# A nanobody against a NUDIX hydrolase

A phenylalanine sat in a loop just past a helix, near the end of the target chain. Its aromatic ring was the landmark of a site that also offered leucines, aspartates and lysines. The target was a NUDIX hydrolase from Pseudomonadota, possibly one domain of it, and the binder was a nanobody. Every structure and outcome here was computed, and none was confirmed by experiment.

Target sequence: MHYQNPRNVVGVLPVLDDRILLCRRAIEPRYDKWTLPAGFMELGETTAQGAMRETQEEAGAQIELGPLYTVIDVPHAEQVHFFYLAKVLSEELYPGPESLEAAFFHLDDIPWTELAFRTIVTTLEHYIADLKTGVFPVHHYDIPVPFPKH

Starting nanobody: QVQLQESGGGLVQAGGSLRLSCTASGRTFDILAMGWFRQAPGKEREFVATVLWKRGRTDYADSVKGRFTISRDNAKNTVYLQMNSLKPEDTAVYYCAAIVLFGSNKLRAYRYWGQGTQVTVSS

In silico complex, binder last:
């Protein structure tokens, strides 16, 4: 069997009232940029189990997992990204070795230009838009091929 | 678990003003946001304005920006919609909504509705 499958990235959008939890990356790619807690799914776990594990590893946050929220095809990166909504249960954070920092951001203070990945940007954009309507469906879409930079 | 009671609708001439109120009762500590939607006859219900409950971030539909202002009084569990420079196109039933992301069923988001209040803008 010679299949090469896309890799699954699993993570959470952790919510505490009108704040969200971000981690500042301590590893490449996108060192020093902000991301949602996320990482590669491991064999033997569900997407939900992986999302919770990555949150603990990267932020040490106490969460209650909510529904699946975004499913994002990233064909150029050979990945699919899965983000769950999650309720943060405590303000205590214990960032792990892959995070320089973990912090809560009010929605008005999200560091848009310092976010590590397009999948993080679009997930947060959907969340802010869905707050207007009060409806939080699963959003399934793909990321367009990025334009070349200089 | 959240009940919403609206007031303040009525008949007003174009260019006039109205102020809508909506008071929440029940399990209000889980409210993330409150807002207003409207439905004109033969049209779908549309977003008008929202306010986040704790820090007061507001958002508006493009059609009402600059004319409508949403505000809140957390002590009274009340949200207000000040509607200025009203146009006949603003005629609709206005519905209060409360958004609870992780209510009693922590796996689901909920949106609670009021019964609606009629706003009629005559030309």
């Amino acid at each position: 069997m010679h299949y090469q499958n896309p890799r699954n990235v699993v993570g959470v959008l952790p919510v505490l009232d009108d704040r969200i939890l971000l981690c500042r990356r301590a590893i490449e790619p996108r060192y020093d940029k902000w991301t949602l807690p996320a990482g590669f799914m491991e064999l033997g776990e569900t997407t939900a189990q992986g999302a919770m594990r990555e949150t603990q590893e990267e932020a040490g946050a106490q969460i209650e997992l909510g529904p699946l929220y975004t499913v994002i095809d990233v064909p150029h990166a050979e990945q699919v990204h899965f983000f769950y909504l999650a309720k943060v249960l405590s303000e205590e954070l214990y960032p792990g070795p892959e995070s320089l920092e973990a912090a809560f951001f009010h929605l008005d203070d999200i560091p848009w230009t310092e976010l590590a990945f397009r999948t993080i940007v679009t997930t947060l954009e959907h969340y802010i838009a869905d707050l207007k309507t009060g409806v939080f469906p699963v959003h399934h879409y793909d990321i367009p091929v990025p334009f070349p930079k200089h | 678990q959240v009940q919403l009671q609206e007031s303040g609708g009525g008949l007003v001439q174009a260019g006039g003003s109205l102020r809508l109120s909506c008071t929440a009762s029940g399990r209000t500590f889980d409210i993330l946001a409150m807002g207003w939607f409207r439905q004109a006859p033969g049209k779908e219900r549309e977003f008008v304005a929202t306010v986040l409950w704790k820090r007061g971030r507001t958002d508006y539909a493009d059609s009402v920006k600059g004319r409508f202002t949403i505000s809140r009084d957390n002590a009274k569990n009340t949200v207000y919609l000040q509607m200025n420079s009203l146009k006949p196109e603003d005629t609709a039933v206005y519905y209060c909504a409360a958004i609870v992301l992780f209510g009693s069923n922590k796996l689901r988001a909920y949106r609670y509705w009021g019964q609606g209040t009629q706003v009629t803008v005559s030309s």

With both chains numbered sequentially, that phenylalanine was the target's F136. Substitutions were always in the nanobody, and each round was compared with the running best, initially the starting design.

## Round 1: L32V/I99Q/A109T

We began with three hydrophobic residues. In CDR1, L32 touched the target's D17 and L131, while in CDR3, I99 lay against target G134 and A109 against F136.

Predicted binding under L32V/I99Q/A109T was severely impaired. The model could not place the variant reliably. Polar groups may have suited the F136 loop poorly, though no single substitution could be blamed.

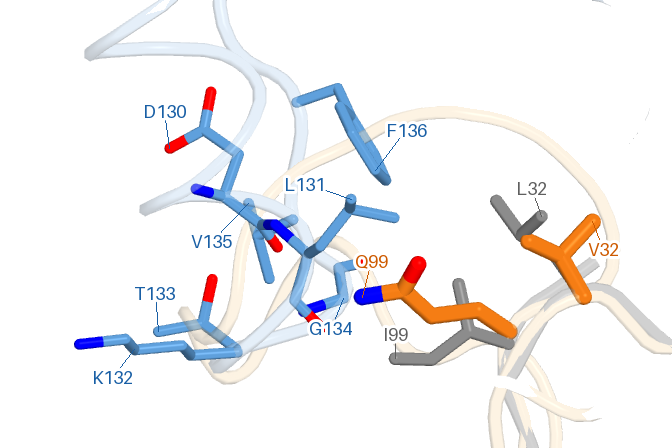
L32V and I99Q laid onto the earlier pose near target L131, G134 and F136, with old side chains gray, new ones orange and target residues blue. These views use one predicted model apiece and draw its polar contacts as dashes; the text follows the consensus of the predictions, so the two can differ.

## Round 2: L101F

L101, in CDR3, nestled among the target's V15, Y127 and F136. Per the model, L101F probably impaired recognition of the target badly. No dependable complex emerged. Phenylalanine is hydrophobic too, so the likely trouble was fitting a broad, rigid ring into that space.

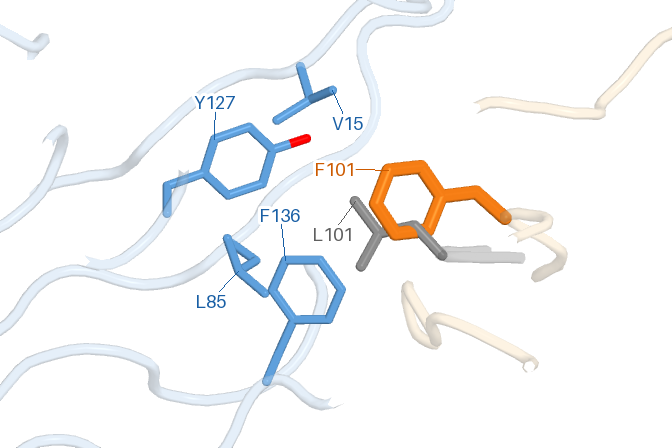
L101F with target V15, L85, Y127 and F136.

## Round 3: I99T

Next came I99 alone, the CDR3 residue against target G134. With I99T present, the binder's hold was expected to loosen sharply. Its placement became uncertain. Threonine branches much as isoleucine does but carries a hydroxyl, which suggested that this spot needed a nonpolar side chain.

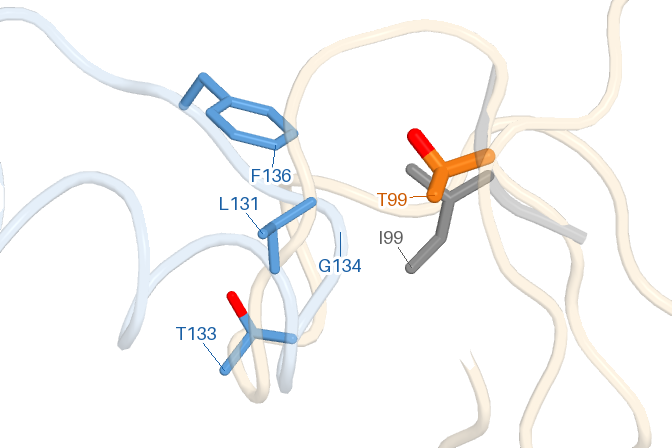
I99T laid onto the earlier pose near target L131, G134 and F136.

## Round 4: L52F

In CDR2, L52 rested on the target's L131. Predicted binding under L52F was greatly improved, and this became the running best.

The ring kept L131 and also reached target D17, D18 and L107. That wider coverage probably outweighed the losses nearby, which included the salt bridge from binder K54 to D17 and the hydrogen bond from binder R55 to target H106.

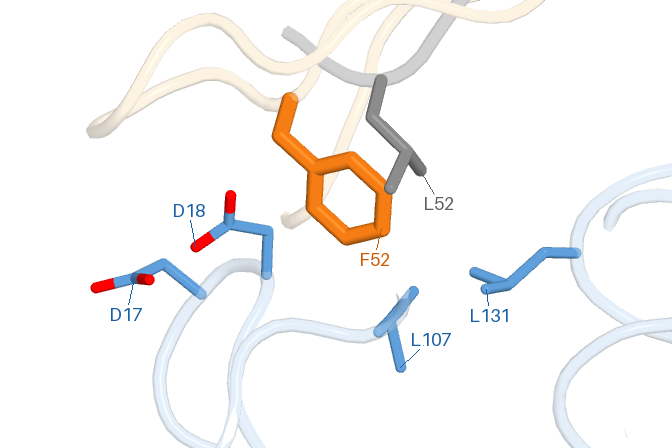
L52F with target D17, D18, L107 and L131.

## Round 5: D30L/F52R/R57Y

D30, in CDR1, formed a salt bridge with target K87. F52 covered the patch around target L131, and R57, in CDR2, touched target D18 and L107 and paired with D108.

Per the model, D30L/F52R/R57Y probably damaged recognition severely. No trustworthy arrangement was found. Removing salt bridges and setting a charge against leucines were both plausible causes.

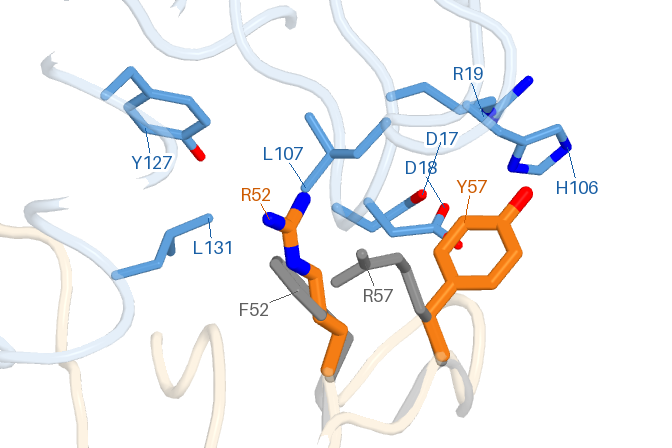
F52R and R57Y laid onto the earlier pose near target D17, D18, L107 and L131.

## Round 6: F52H/V100E/R108Y

F52 still spanned target D17, D18, L107 and L131. In CDR3, V100 grazed target F136, and R108 touched target P137 and hydrogen-bonded to the backbone of L68.

Given F52H/V100E/R108Y, the predicted hold loosened drastically. The complex could not be modelled with confidence. A polar ring and a new acid near hydrophobic surface may have hurt, as may the loss of the arginine.

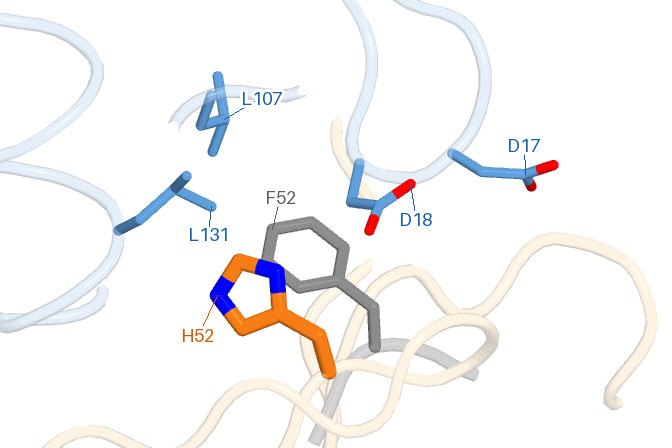
F52H with target D17, D18, L107 and L131.

## Round 7: F52L/S104G/Y110R

This round returned position 52, over target L131 and its neighbours, to leucine. It also changed S104 and Y110, CDR3 residues with no lasting target contact.

Predicted binding under F52L/S104G/Y110R was improved, giving a new running best. L52 touched target L107 and L131, and binder K54 regained its salt bridge to D17, but G104 and R110 stayed clear of the target.

Only those two now differed from the start, so together they accounted for the gain over it. Contacts did not explain why; perhaps they helped shape the loop.

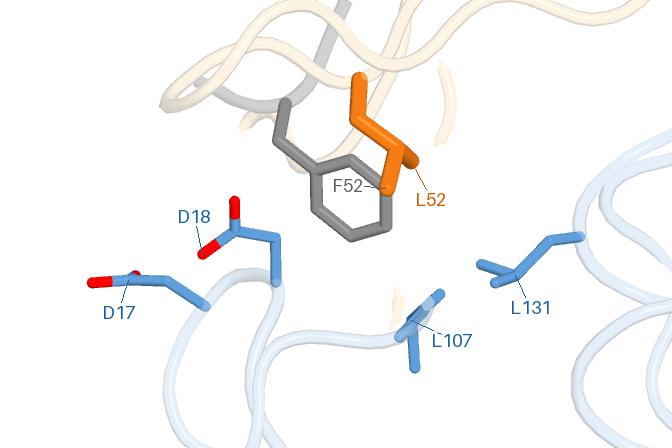
F52L with target D17, D18, L107 and L131.

## Round 8: R55N/L101D/R111N

R55, in CDR2, hydrogen-bonded to target H106 and the D18 backbone, and paired with target D109. L101 occupied the V15, Y127 and F136 pocket, and R111, in CDR3, bonded to the backbone of target T133.

Per the model, R55N/L101D/R111N probably impaired recognition profoundly. No binding geometry was convincing. Burying an aspartate in a hydrophobic pocket was the leading suspect, though it was not tested alone.

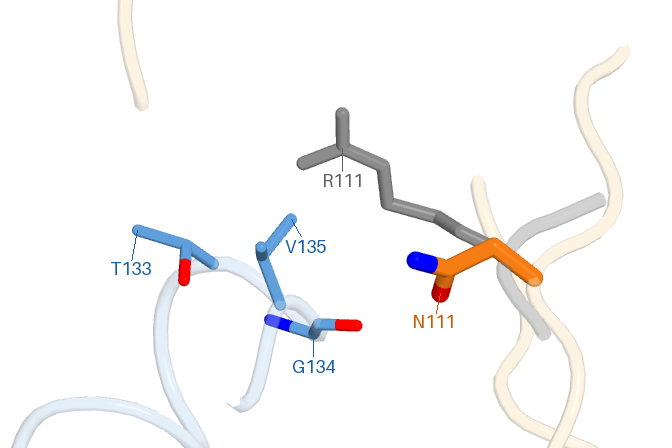
R111N laid onto the earlier pose near target T133, G134 and V135.

## Round 9: R55S/G103A/A109P

R55 again bridged target D18, H106 and D109. In CDR3, G103 had no consistent partner, and A109 touched target F136.

With R55S/G103A/A109P present, the hold was predicted to tighten, and this became the running best. S55 gave up H106 and D109 but bonded to both the backbone and side chain of D18. P109 added target P67 to its F136 contact, A103 remained free, and binder D59 gained a salt bridge to target K132. Proline may have stiffened CDR3, but the credit belonged to the set.

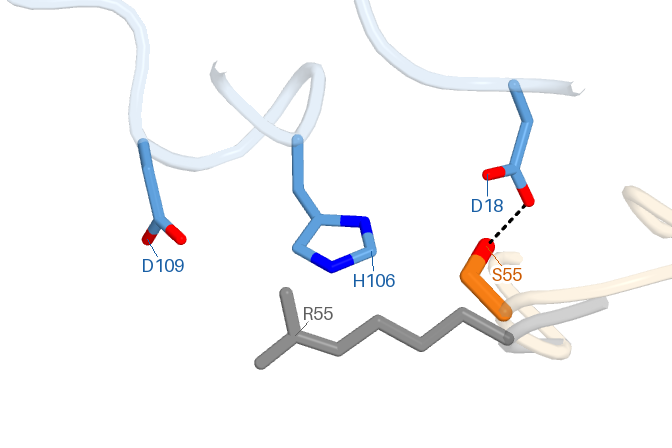
R55S with target D18, H106 and D109.

## Round 10: L52P

By now L52 touched target D18, L107 and L131. Predicted binding under L52P was heavily impaired. Proline kept no stable target contact, and binder R57 lost touch with target L107. The short ring probably could not reach the leucines and may have distorted CDR2.

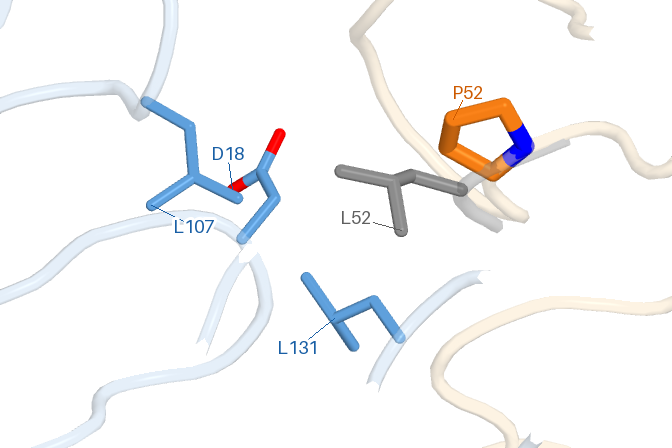
L52P with target D18, L107 and L131.

## Round 11: K54L/D59E/L107I

In CDR2, K54 lay against target D17 and D59 paired with target K132. The binder's own L107, in CDR3, touched target E64.

Per the model, K54L/D59E/L107I probably impaired recognition. L54 and E59 kept their partners, while I107 shifted to target P67, L85 and A86. Other CDR3 residues gained contacts, but L101 lost target V15 and F102 lost target L85. The loop may have traded central hydrophobic contacts for less useful ones.

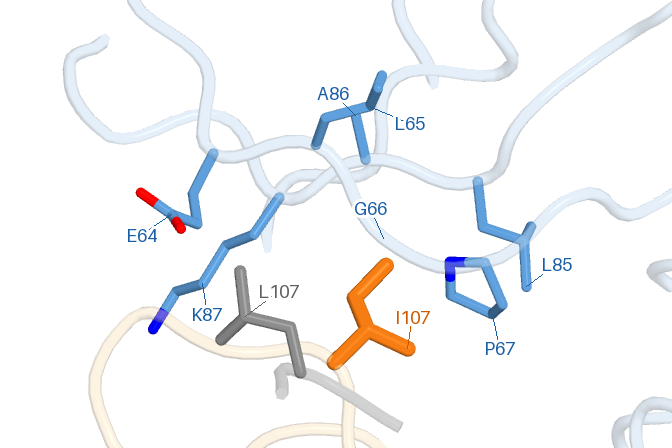
Binder L107I with target E64, P67, L85 and A86.

## Round 12: L52M/D59G/F102H

L52 sat on the target's leucines, D59 paired with target K132, and F102, in CDR3, covered target V15, L85, A86 and K87.

Given L52M/D59G/F102H, the hold was expected to loosen greatly. The model settled on no reliable fit. The missing acid or the more polar ring could have been responsible, and methionine could not be judged separately.

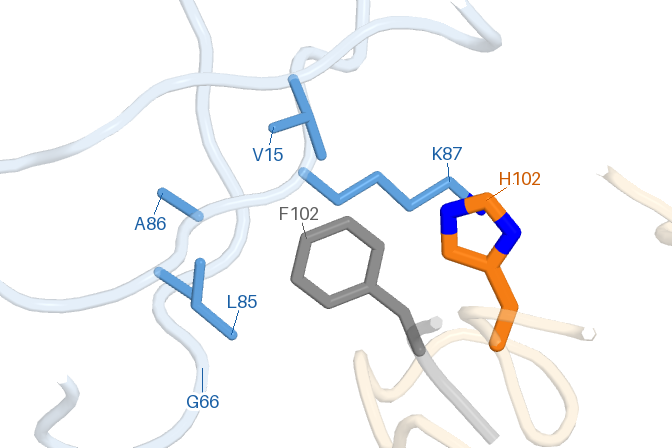
F102H with target V15, L85, A86 and K87.

## Round 13: R57Y/L101V/R111K

R57 touched target L107 and paired with D108, L101 filled its pocket beside target F136, and R111 lay along target T133 and G134.

Predicted binding under R57Y/L101V/R111K was severely impaired. The variant's position was left in doubt. Valine may have underfilled the pocket, and either arginine may have been missed.

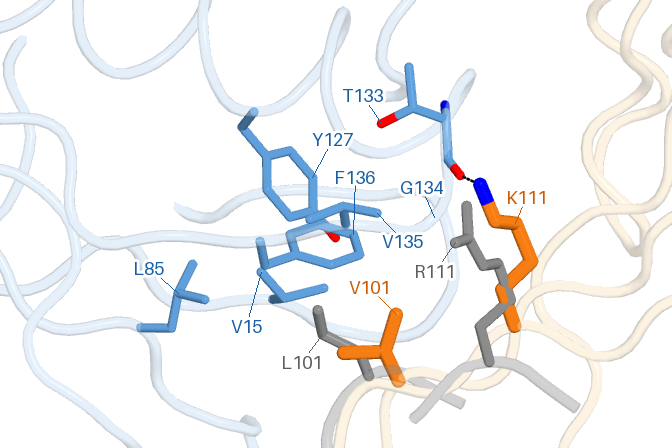
R111K and L101V with target V15, Y127, T133, G134 and F136.

## Round 14: S55N/L101H/L107I

S55 bonded to target D18, L101 met target V15, Y127 and F136, and binder L107 touched target E64.

Per the model, S55N/L101H/L107I probably harmed recognition greatly. No credible complex formed. Histidine brought both a ring and polarity to the pocket, a likely mismatch, although its companions may have contributed.

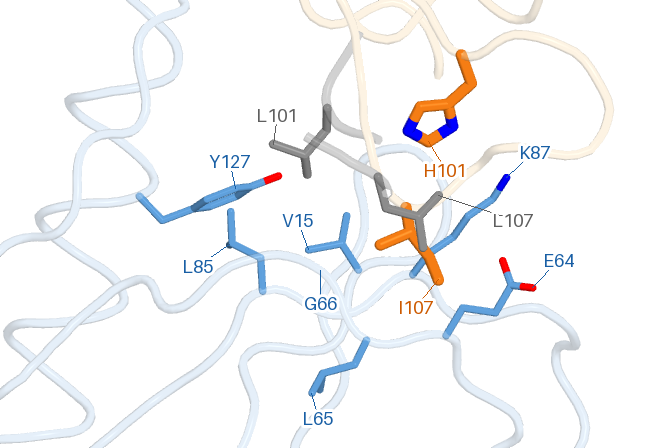
L101H and L107I laid onto the earlier pose near target V15, E64 and Y127.

## Round 15: I99V

I99 now touched target G134 and F136. With I99V present, the binder's grip was predicted to hold about level, and the running best stood.

Valine kept both contacts, though binder R111 no longer leaned on target T133. Valine and threonine are similar in size, so the earlier threonine result probably reflected polarity, with the caveat that the backgrounds differed.

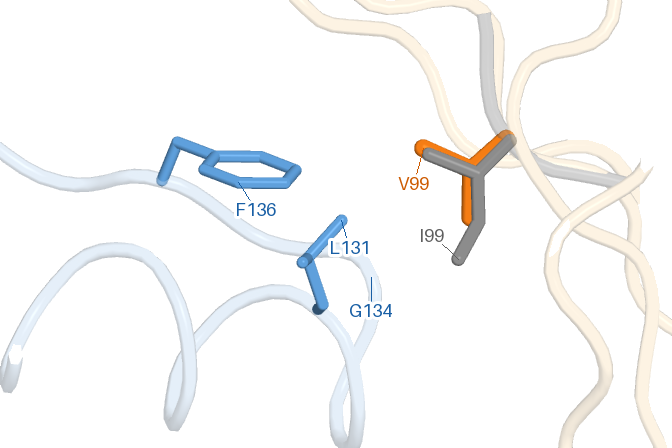
I99V with target L131, G134 and F136.

## Round 16: L32T

L32, in CDR1, rested against target D18 and L131. Predicted binding under L32T was essentially preserved, and the running best stayed. Threonine only brushed D17, D18 and L131, suggesting that close contact here mattered little.

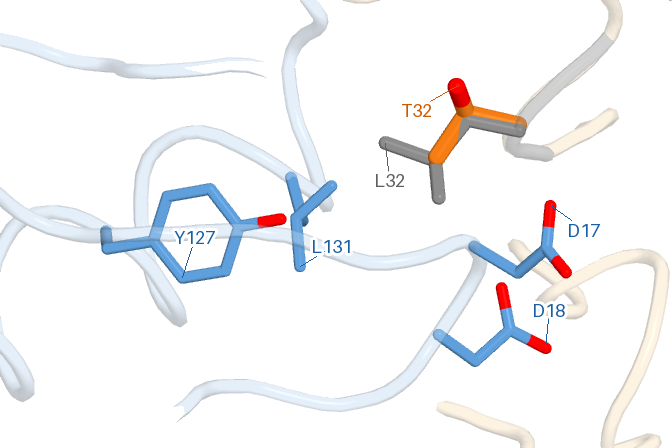
L32T with target D17, D18, Y127 and L131.

## What the target wanted

The overall best came from round 9 and carried R55S/G103A/S104G/A109P/Y110R. Its modelled interface was confident, and its predicted binding far exceeded the start's.

Final nanobody: QVQLQESGGGLVQAGGSLRLSCTASGRTFDILAMGWFRQAPGKEREFVATVLWKSGRTDYADSVKGRFTISRDNAKNTVYLQMNSLKPEDTAVYYCAAIVLFAGNKLRPRRYWGQGTQVTVSS

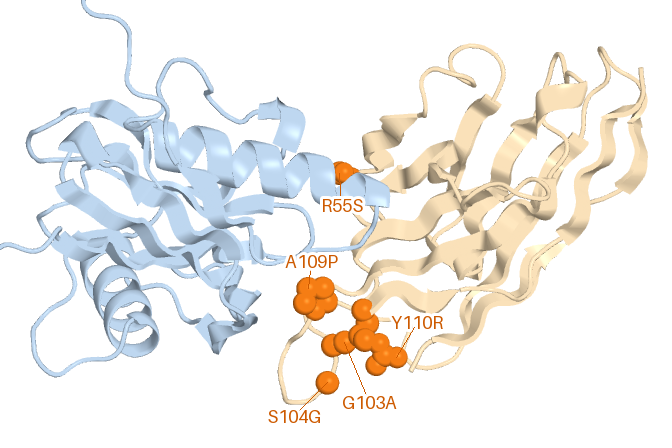
The whole final complex, with the target pale blue, the binder pale orange and side chains that differ from the start as orange spheres.

The predictions favored a hydrophobic core from CDR3: leucine at 101 among target V15, Y127 and F136, and isoleucine or valine at 99 against G134 and F136. In CDR2, they favored leucine or phenylalanine at 52, over target L107 and L131.

Other features of the best design were never isolated. Binder F102 covered target L85 to K87, and P109 met P67 and F136. Around them, binder S55 bonded to target D18, R57 paired with D108, D59 paired with K132, and R111 held the T133 backbone. G104 and R110 appeared to help as a pair without touching the target, while position 32 tolerated threonine.

The clearest things to avoid were phenylalanine at 101, threonine at 99 and proline at 52. Combined substitutions also argued, less firmly, against any other replacement tried at 101 and against polar or charged side chains on the hydrophobic patches.